# A minibinder against a YhcH/YjgK/YiaL family protein

An arginine projected from a loop of the target, a YhcH/YjgK/YiaL family protein from Succinivibrionaceae, at a site built mostly of strands and loops. A helical minibinder of 66 residues lay against it. All structures and effects on binding described here were computational predictions, not measurements.

Target sequence: MFASNIALAKKYDYLAEKFTKAYDWLANNDVTKMEDGRYDICDGVFALVQRYTTMPFEKARFEAHNDYFDIQYIAEGEESFGVALRSDCEVEEEKLENDCIFFKAPKFYTPVNLKKGDFVVVPPEEVHQPRAAYQGKEMPVVKVVVKVAVK

Starting binder: MSPAEELFEELAREFRLSEEDKPEVKRRFLRAYAALDPQILDDEEEARERMRRNIRRVRRALARRR

Predicted structure:
């Protein structure tokens, strides 16, 4: 977690080894040469390699997950990424079969602009808005979402 | 049959995949489907179009290996 609430600072310290393995995987694999899909890293840790074109900011939904952290890493392209505390957000729709909850756009959020090599870490307590075009410039991205199970 | 497998069978018919190509195309299809972004997955029409692009890409890759 790079920008978070102090109440969360040590809550997930027991996951340190899983995060190390996730970061090692990202550093040691050129995902721009890999197909989209799921790649297992270790117990409770897997990577999702994705390709999409970023969309207008107002169309990109806010979401959170109950069972996993997201490590969202940009391997190619640029993306704007919103973050907000989940307790400050109103639920819009639940897709719990996919471990996903969508939220109405919050009044306050923190934009994180990501370019090649950048990443953000999102715990279950934070809502995130991926997919948004940086500076209104829609472009293709190669992204990895590494899921780290909280249990 | 899972939603991913149901979609694959539908699109395999649409593209008239040969029986020779179908197993490898299916394997790559299911791998890509498992990684679909949550907002894209939630939009059935968008998910379908993304998976059509996947089949086209895989077919081109297989054709180049012949």
């Amino acid at each position: 977690m790079f920008a978070s609430n102090i109440a969360l600072a040590k809550k997930y310290d027991y996951l340190a080894e899983k995060f190390t393995k996730a970061y090692d995987w990202l550093a040691n694999n050129d995902v721009t040469k890999m197909e989209d899909g799921r790649y297992d890293i270790c117990d409770g840790v897997f990577a999702l390699v994705q390709r999409y074109t970023t969309m207008p900011f107002e169309k990109a939904r806010f979401e959170a997950h109950n069972d996993y952290f997201d490590i969202q890493y940009i391997a190619e392209g640029e993306e704007s990424f919103g973050v907000a505390l989940r307790s400050d957000c109103e639920v819009e729709e639940e897709k719990l079969e996919n471990d996903c909850i969508f939220f109405k756009a919050p009044k306050f959020y923190t934009p994180v602009n990501l370019k090649k090599g950048d990443f953000v870490v999102v715990p279950p307590e934070e809502v995130h808005q991926p997919r948004a075009a940086y500076q209104g410039k829609e472009m293709p991205v190669v992204k990895v979402v590494v899921k780290v199970a909280v249990k | 049959m899972s939603p991913a497998e149901e979609l694959f069978e539908e699109l395999a018919r649409e593209f008239r995949l040969s029986e020779e190509d179908k197993p490898e195309v299916k394997r790559r299809f299911l791998r890509a489907y498992a990684a679909l972004d949550p907002q894209i997955l939630d939009d059935e029409e968008e998910a379908r179009e993304r998976m059509r692009r996947n089949i086209r890409r895989v077919r081109r890759a297989l054709a180049r290996r012949r």

In the starting complex, that arginine, R131, formed a salt bridge with binder D37. The binder's second helix lay along target residues 35 to 39, its third faced R61 and F102, and its fourth reached Y52. Each mutant was made from the best design so far, the incumbent, and compared with it.

## 1. I40S

The predicted outcome of I40S for engagement of the target was an improvement. The isoleucine, in helix 3, had only grazed target Y52, whereas the serine hydrogen-bonded to R131. Binder E46 also gained a salt bridge to R131, although Q39 stopped packing against it, and binder A32 and P38 settled onto target D36 and F102, respectively. A small hydroxyl group probably suited the arginine's surroundings better than a branched hydrocarbon. This mutant became the incumbent.

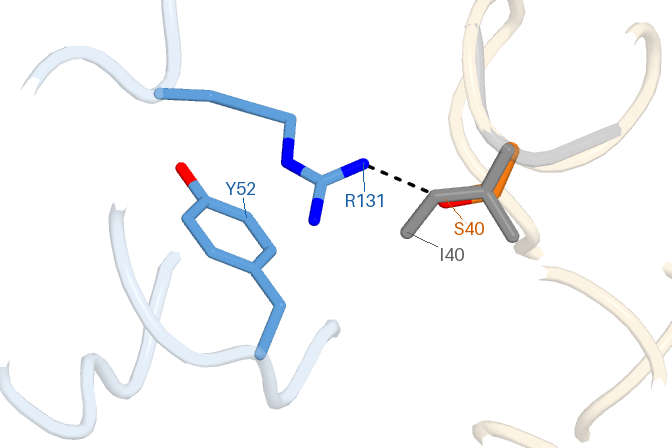
I40S near target Y52 and R131, with the old side chain in gray, the new one in orange and target residues in blue. These views use one predicted model apiece and draw its polar contacts as dashes; the text follows the consensus of the predictions, so the two can differ.

## 2. E46I

Basically, E46I pushed predicted binding nowhere. The helix 4 glutamate gave up its salt bridge to target R131, and the isoleucine merely brushed that arginine and M55. Binder R53 picked up a hydrogen bond to target T53, which may have compensated, or the bridge may have been worth little. E46 stayed.

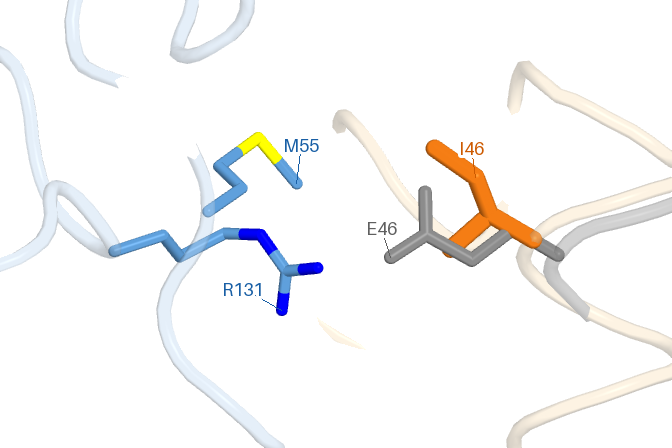
E46I beside target M55 and R131.

## 3. R31E

Introduced into the binder, R31E gave a predicted affinity that was conserved. In helix 2, the arginine had paired with target E35 and rested on G37; the glutamate only skimmed D36, G37 and R38. Tolerance of a charge reversal beside acidic residues suggested that this ion pair contributed little. The incumbent was unchanged.

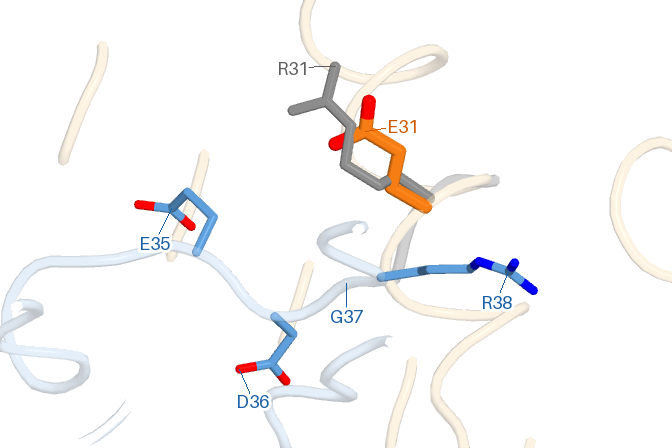
R31E alongside target E35, D36, G37 and R38.

## 4. A32E

Introduced into this binder, A32E was a setback for predicted binding. Like the alanine, the helix 2 glutamate packed against target D36, but it put a longer, negatively charged side chain beside that acid. Binder R28 and R50 lost their packing on target E35 and Y52, respectively. Added bulk and repulsion could both have disturbed the fit, and the alanine was retained.

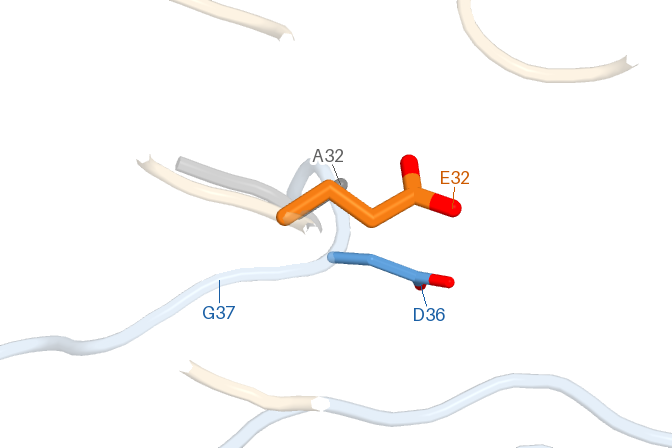
A32E next to target D36 and G37.

## 5. Q39E

Predicted binding with Q39E worsened sharply. The helix 3 glutamine had packed on target M55 and R61 and hydrogen-bonded to the backbone of K59 and R61. Glutamate kept the packing and the R61 bond, but lost the bond to K59 and brought its charge near target E63. Binder P38 also came away from E63 and F102. The side chains are nearly the same shape, so the likely causes were the new charge and the missing amide NH2, which can donate to a backbone carbonyl. Q39 stayed.

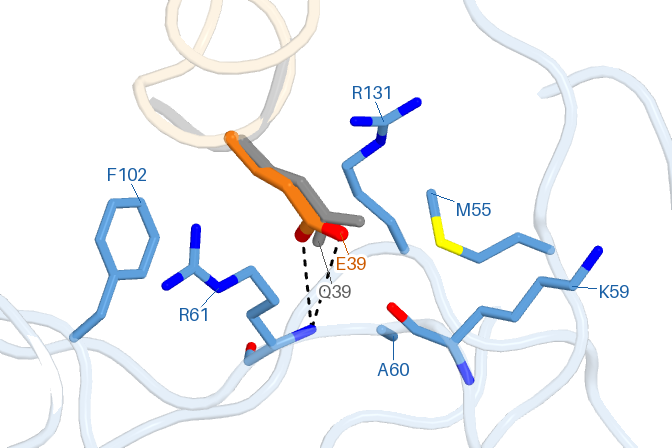
Q39E among target M55, K59, A60, R61, F102 and R131.

## 6. L41V

The computed outcome of L41V for target engagement was no change. The helix 3 leucine had made only glancing contact with target N98, and the shorter valine made no lasting contact. There was apparently little interface to lose here, and the incumbent stood.

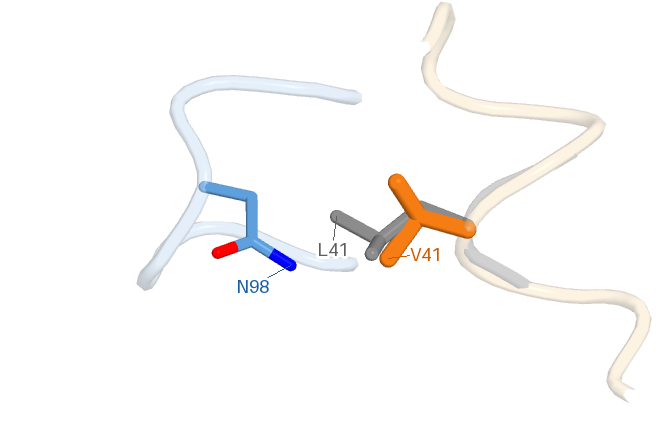
L41V near target N98.

## 7. A35Q

Basically, A35Q pushed predicted binding steeply downward. The alanine in helix 2 had nestled against target G37 and L48, with a backbone hydrogen bond to Q50. With glutamine, the binder could not be placed reliably, so there were no new contacts to interpret. Most likely a methyl group fitted where the two chains approached this closely and a longer side chain did not. A35 was kept.

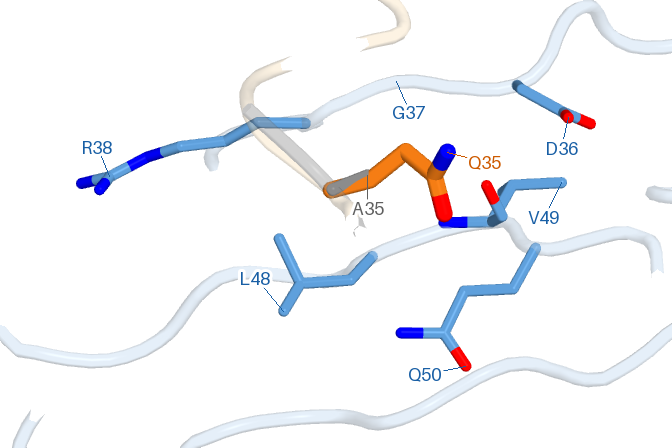
A35Q with target D36, G37, R38, L48, V49 and Q50.

## 8. D37W

Introduced into the binder, D37W gave a predicted affinity that was severely compromised. The aspartate, in the loop between helices 2 and 3, had packed against target R131 and formed a salt bridge with it. The tryptophan mutant had no trustworthy binding mode. It both removed a charge and added a large ring, and this substitution alone could not separate the two effects. The aspartate stayed.

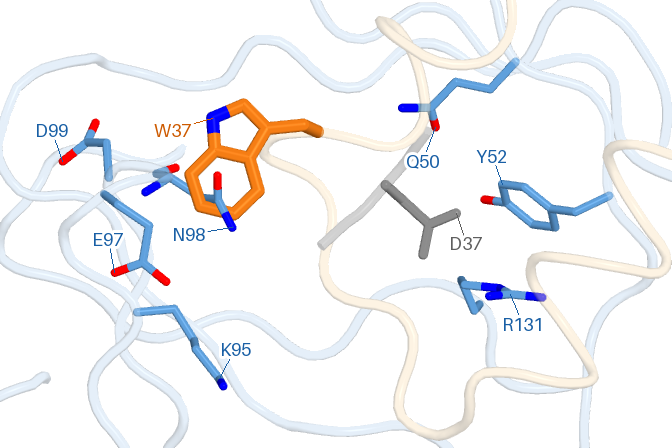
D37W laid onto the earlier design's pose, with target Q50, Y52, K95, E97, N98, D99 and R131.

## 9. R53A

Introduced into this binder, R53A was an improvement for predicted binding. The helix 4 arginine had been in marginal contact with target T53, and the alanine had no persistent partner, so the contacts did not explain the gain. Alanine's preference for helices, or the removal of a positive charge facing an arginine-bearing surface, might have helped. The incumbent now carried I40S/R53A.

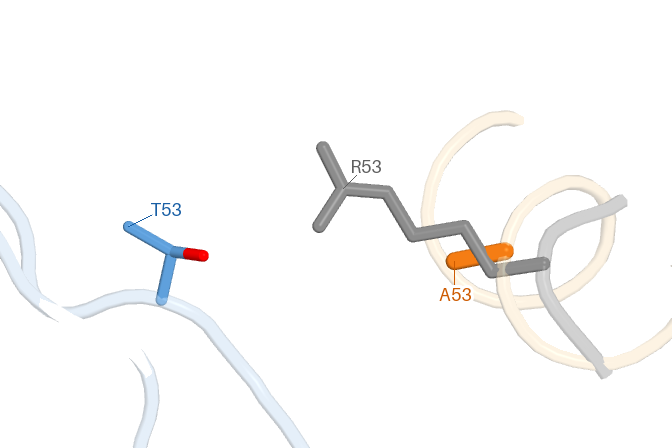
R53A near target T53.

## 10. A63E

Predicted binding with A63E held. This binder position lay near the end of helix 4, where neither alanine nor glutamate engaged the target consistently. The added charge presumably faced solvent, and it was not carried forward.

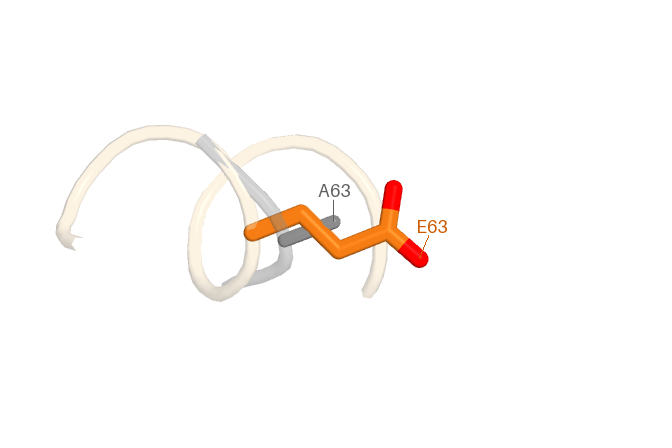
A63E, with no target residue close enough to be drawn.

## 11. A32Y

The predicted outcome of A32Y for engagement of the target was a large loss. Tyrosine packed on target D36 just as alanine had, so the contacts alone did not account for the drop. Since an acidic side chain and a neutral aromatic one had both fared worse than alanine, limited room was a likelier common cause than charge. A32 remained.

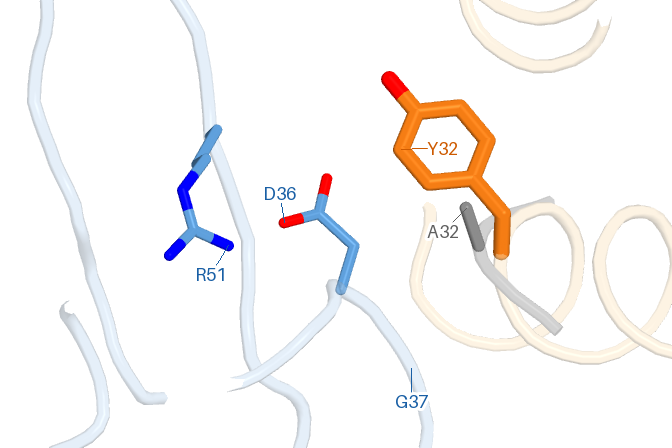
A32Y with target D36, G37 and R51.

## 12. R31K

Basically, R31K left predicted binding where it was. In this incumbent, the arginine hovered loosely over target residues E35 to Y39, while the lysine packed on G37 and Y39. That closer contact brought no benefit. Together with R31E, this suggested a position indifferent to which long, charged side chain it held. The arginine stayed.

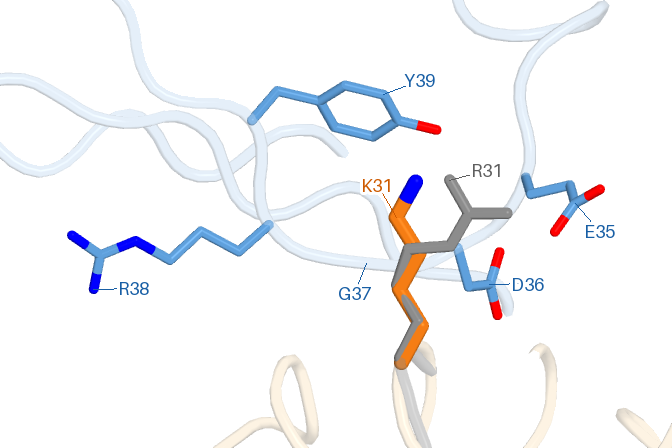
R31K along target E35, D36, G37, R38 and Y39.

## 13. E46D

Introduced into the binder, E46D gave a predicted affinity that was improved. Both acids formed a salt bridge with target R131, so no new partner explained the difference. Aspartate is shorter by a methylene and may have held the carboxylate in a better position with less freedom to move. That would fit the neutral result for isoleucine, if the glutamate's bridge had been too loose to add much. The incumbent became I40S/E46D/R53A.

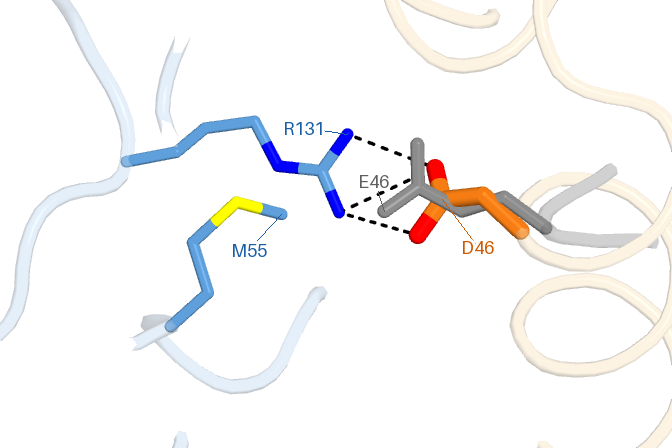
E46D beside target M55 and R131.

## 14. E9D

Introduced into this binder, E9D was a neutral change for predicted binding. Neither acid, out in helix 1, had a stable contact with the target. Binder R31 lost a hydrogen bond to target Y39 at no apparent cost, in keeping with that position's tolerance. E9 was retained.

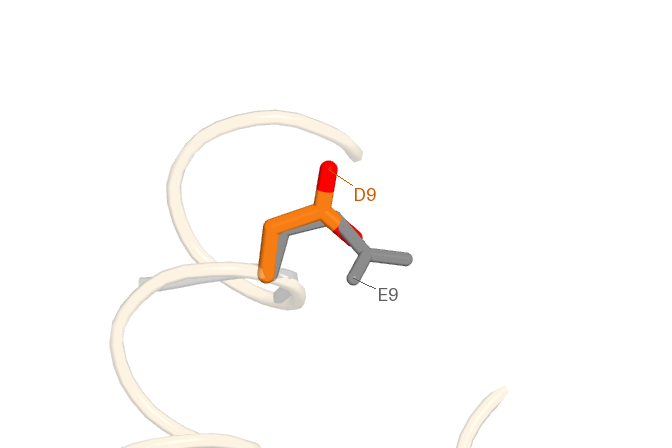
E9D, with no target residue near enough to be shown.

## 15. R56G

Predicted binding with R56G held. Neither residue made sustained contact with the target from this point in helix 4, and the bond from binder R31 to target Y39 again disappeared harmlessly. Glycine generally weakens helices, but no such penalty showed in the modelled binding. The incumbent kept its arginine.

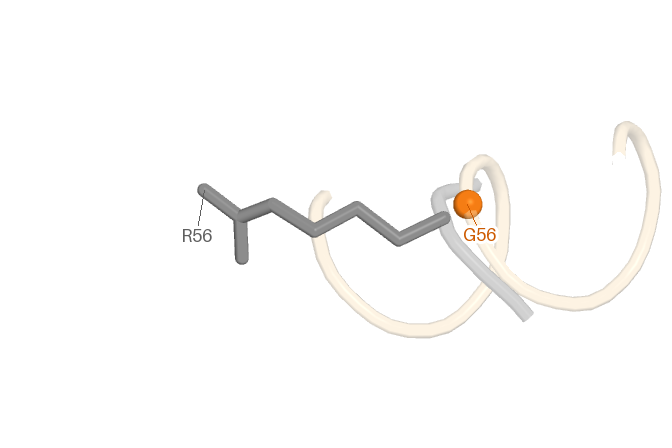
R56G, with no target residue within drawing range.

## 16. D42S

The predicted outcome of D42S for target engagement was no change. The helix 3 aspartate had formed salt bridges with target R61 and K95 and packed on F102, but it also sat near the like charge of E93. Serine kept the F102 packing and hydrogen-bonded to R61. Relief from repulsion may have offset the lost bridges. D42 stayed.

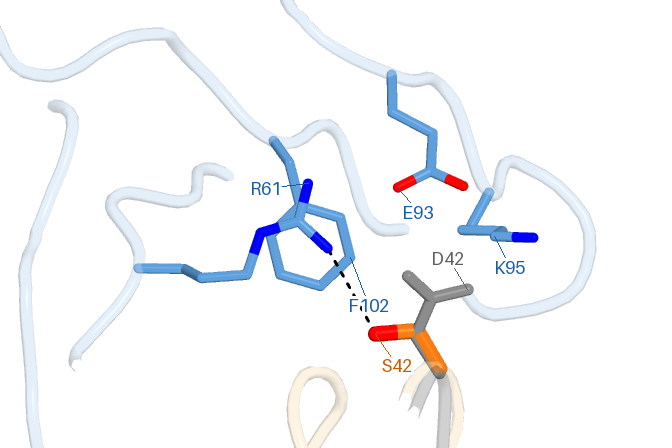
D42S among target R61, E93, K95 and F102.

## 17. D42L

Basically, D42L pushed predicted binding far downward. Leucine gave up the salt bridges and the F102 contact, packing instead on target M55 and R61, and the binder shifted. Binder D37 lost its hold on target R131, R31 left Y39, and binder E24 came close to the like-charged target E35. Given that serine was tolerated, this charged patch seemed to need a small polar side chain more than an acid as such. The incumbent stood.

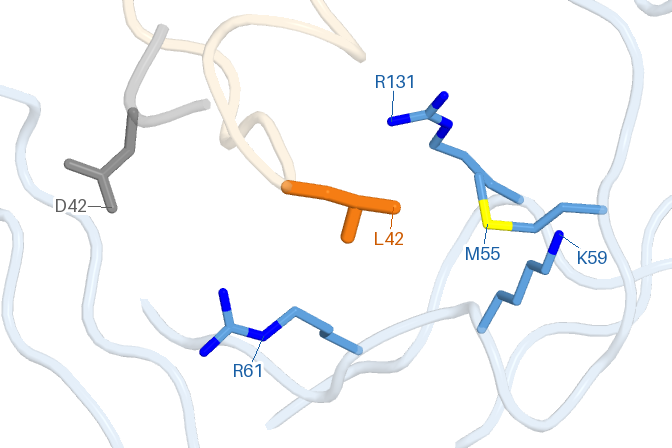
D42L with the old binder laid onto the new pose, showing target M55, K59, R61 and R131.

## 18. D37S

Introduced into the binder, D37S gave a predicted affinity that was compromised. Serine lost both the packing and the salt bridge with target R131 and only just reached Q50; binder R31 also lost its bond to target Y39. Because even a small polar replacement did worse, the carboxylate itself appeared to matter, with bulk probably adding to the larger loss seen with tryptophan. D37 was kept.

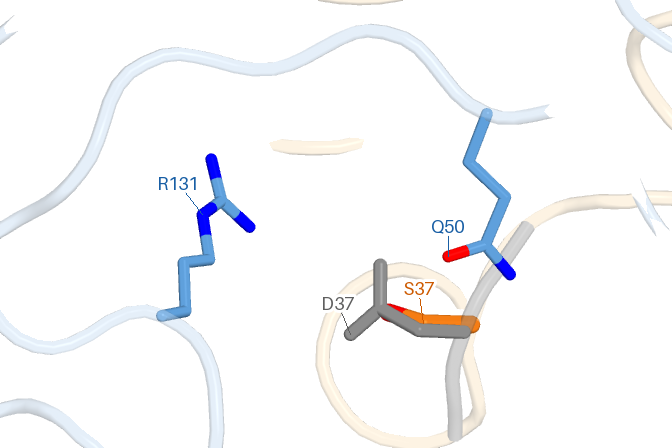
D37S near target Q50 and R131.

## 19. S40I

Introduced into this binder, the reversion S40I was a major setback for predicted binding. Isoleucine packed on target Y52, but the serine's hydrogen bond to R131 vanished, as did the salt bridge from binder D46 and the packing of P38 on target F102. New contacts from binder D37 to Y52, and from Q39 to F102 and R131, did not compensate. This mirrored the first mutant and suggested that serine also allowed the acid at position 46 to reach the arginine. S40 stayed.

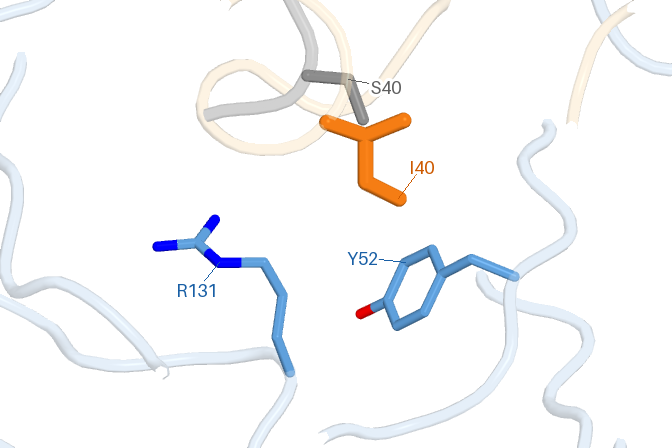
S40I beside target Y52 and R131.

## What this target wants from a binder

The best design overall was I40S/E46D/R53A, which had a confidently modelled interface and was predicted to bind far better than the starting design.

Final binder: MSPAEELFEELAREFRLSEEDKPEVKRRFLRAYAALDPQSLDDEEDARERMRANIRRVRRALARRR

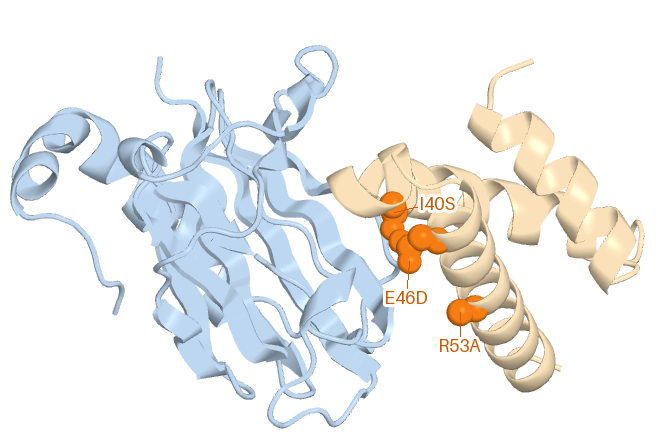
The final complex, with the target in pale blue, the binder in pale orange and the side chains that differ from the start as orange spheres.

The predictions favored surrounding target R131 with short polar side chains: aspartate at binder position 37, serine at 40 and aspartate at 46. Beside them, they favored a neutral amide at 39 to bond with the target backbone at K59 and R61, and a small polar residue, aspartate or serine, at 42. Along helix 2 they favored alanine at 32 and 35, where the binder lay close to target D36, G37 and L48.

Binder R28, P38 and R50 also contacted the target but were never substituted, so their requirements remained untested. Alanine was preferred to arginine at 53 for reasons the contacts left open, while positions 9, 31, 41, 56 and 63 tolerated the substitutions tried.

The predictions argued against larger side chains at 32 and 35, loss of the acid at 37, a negative charge at 39, and branched hydrophobic residues at 40 and 42. Overall, they favored compact side chains with well-placed polar groups over added bulk.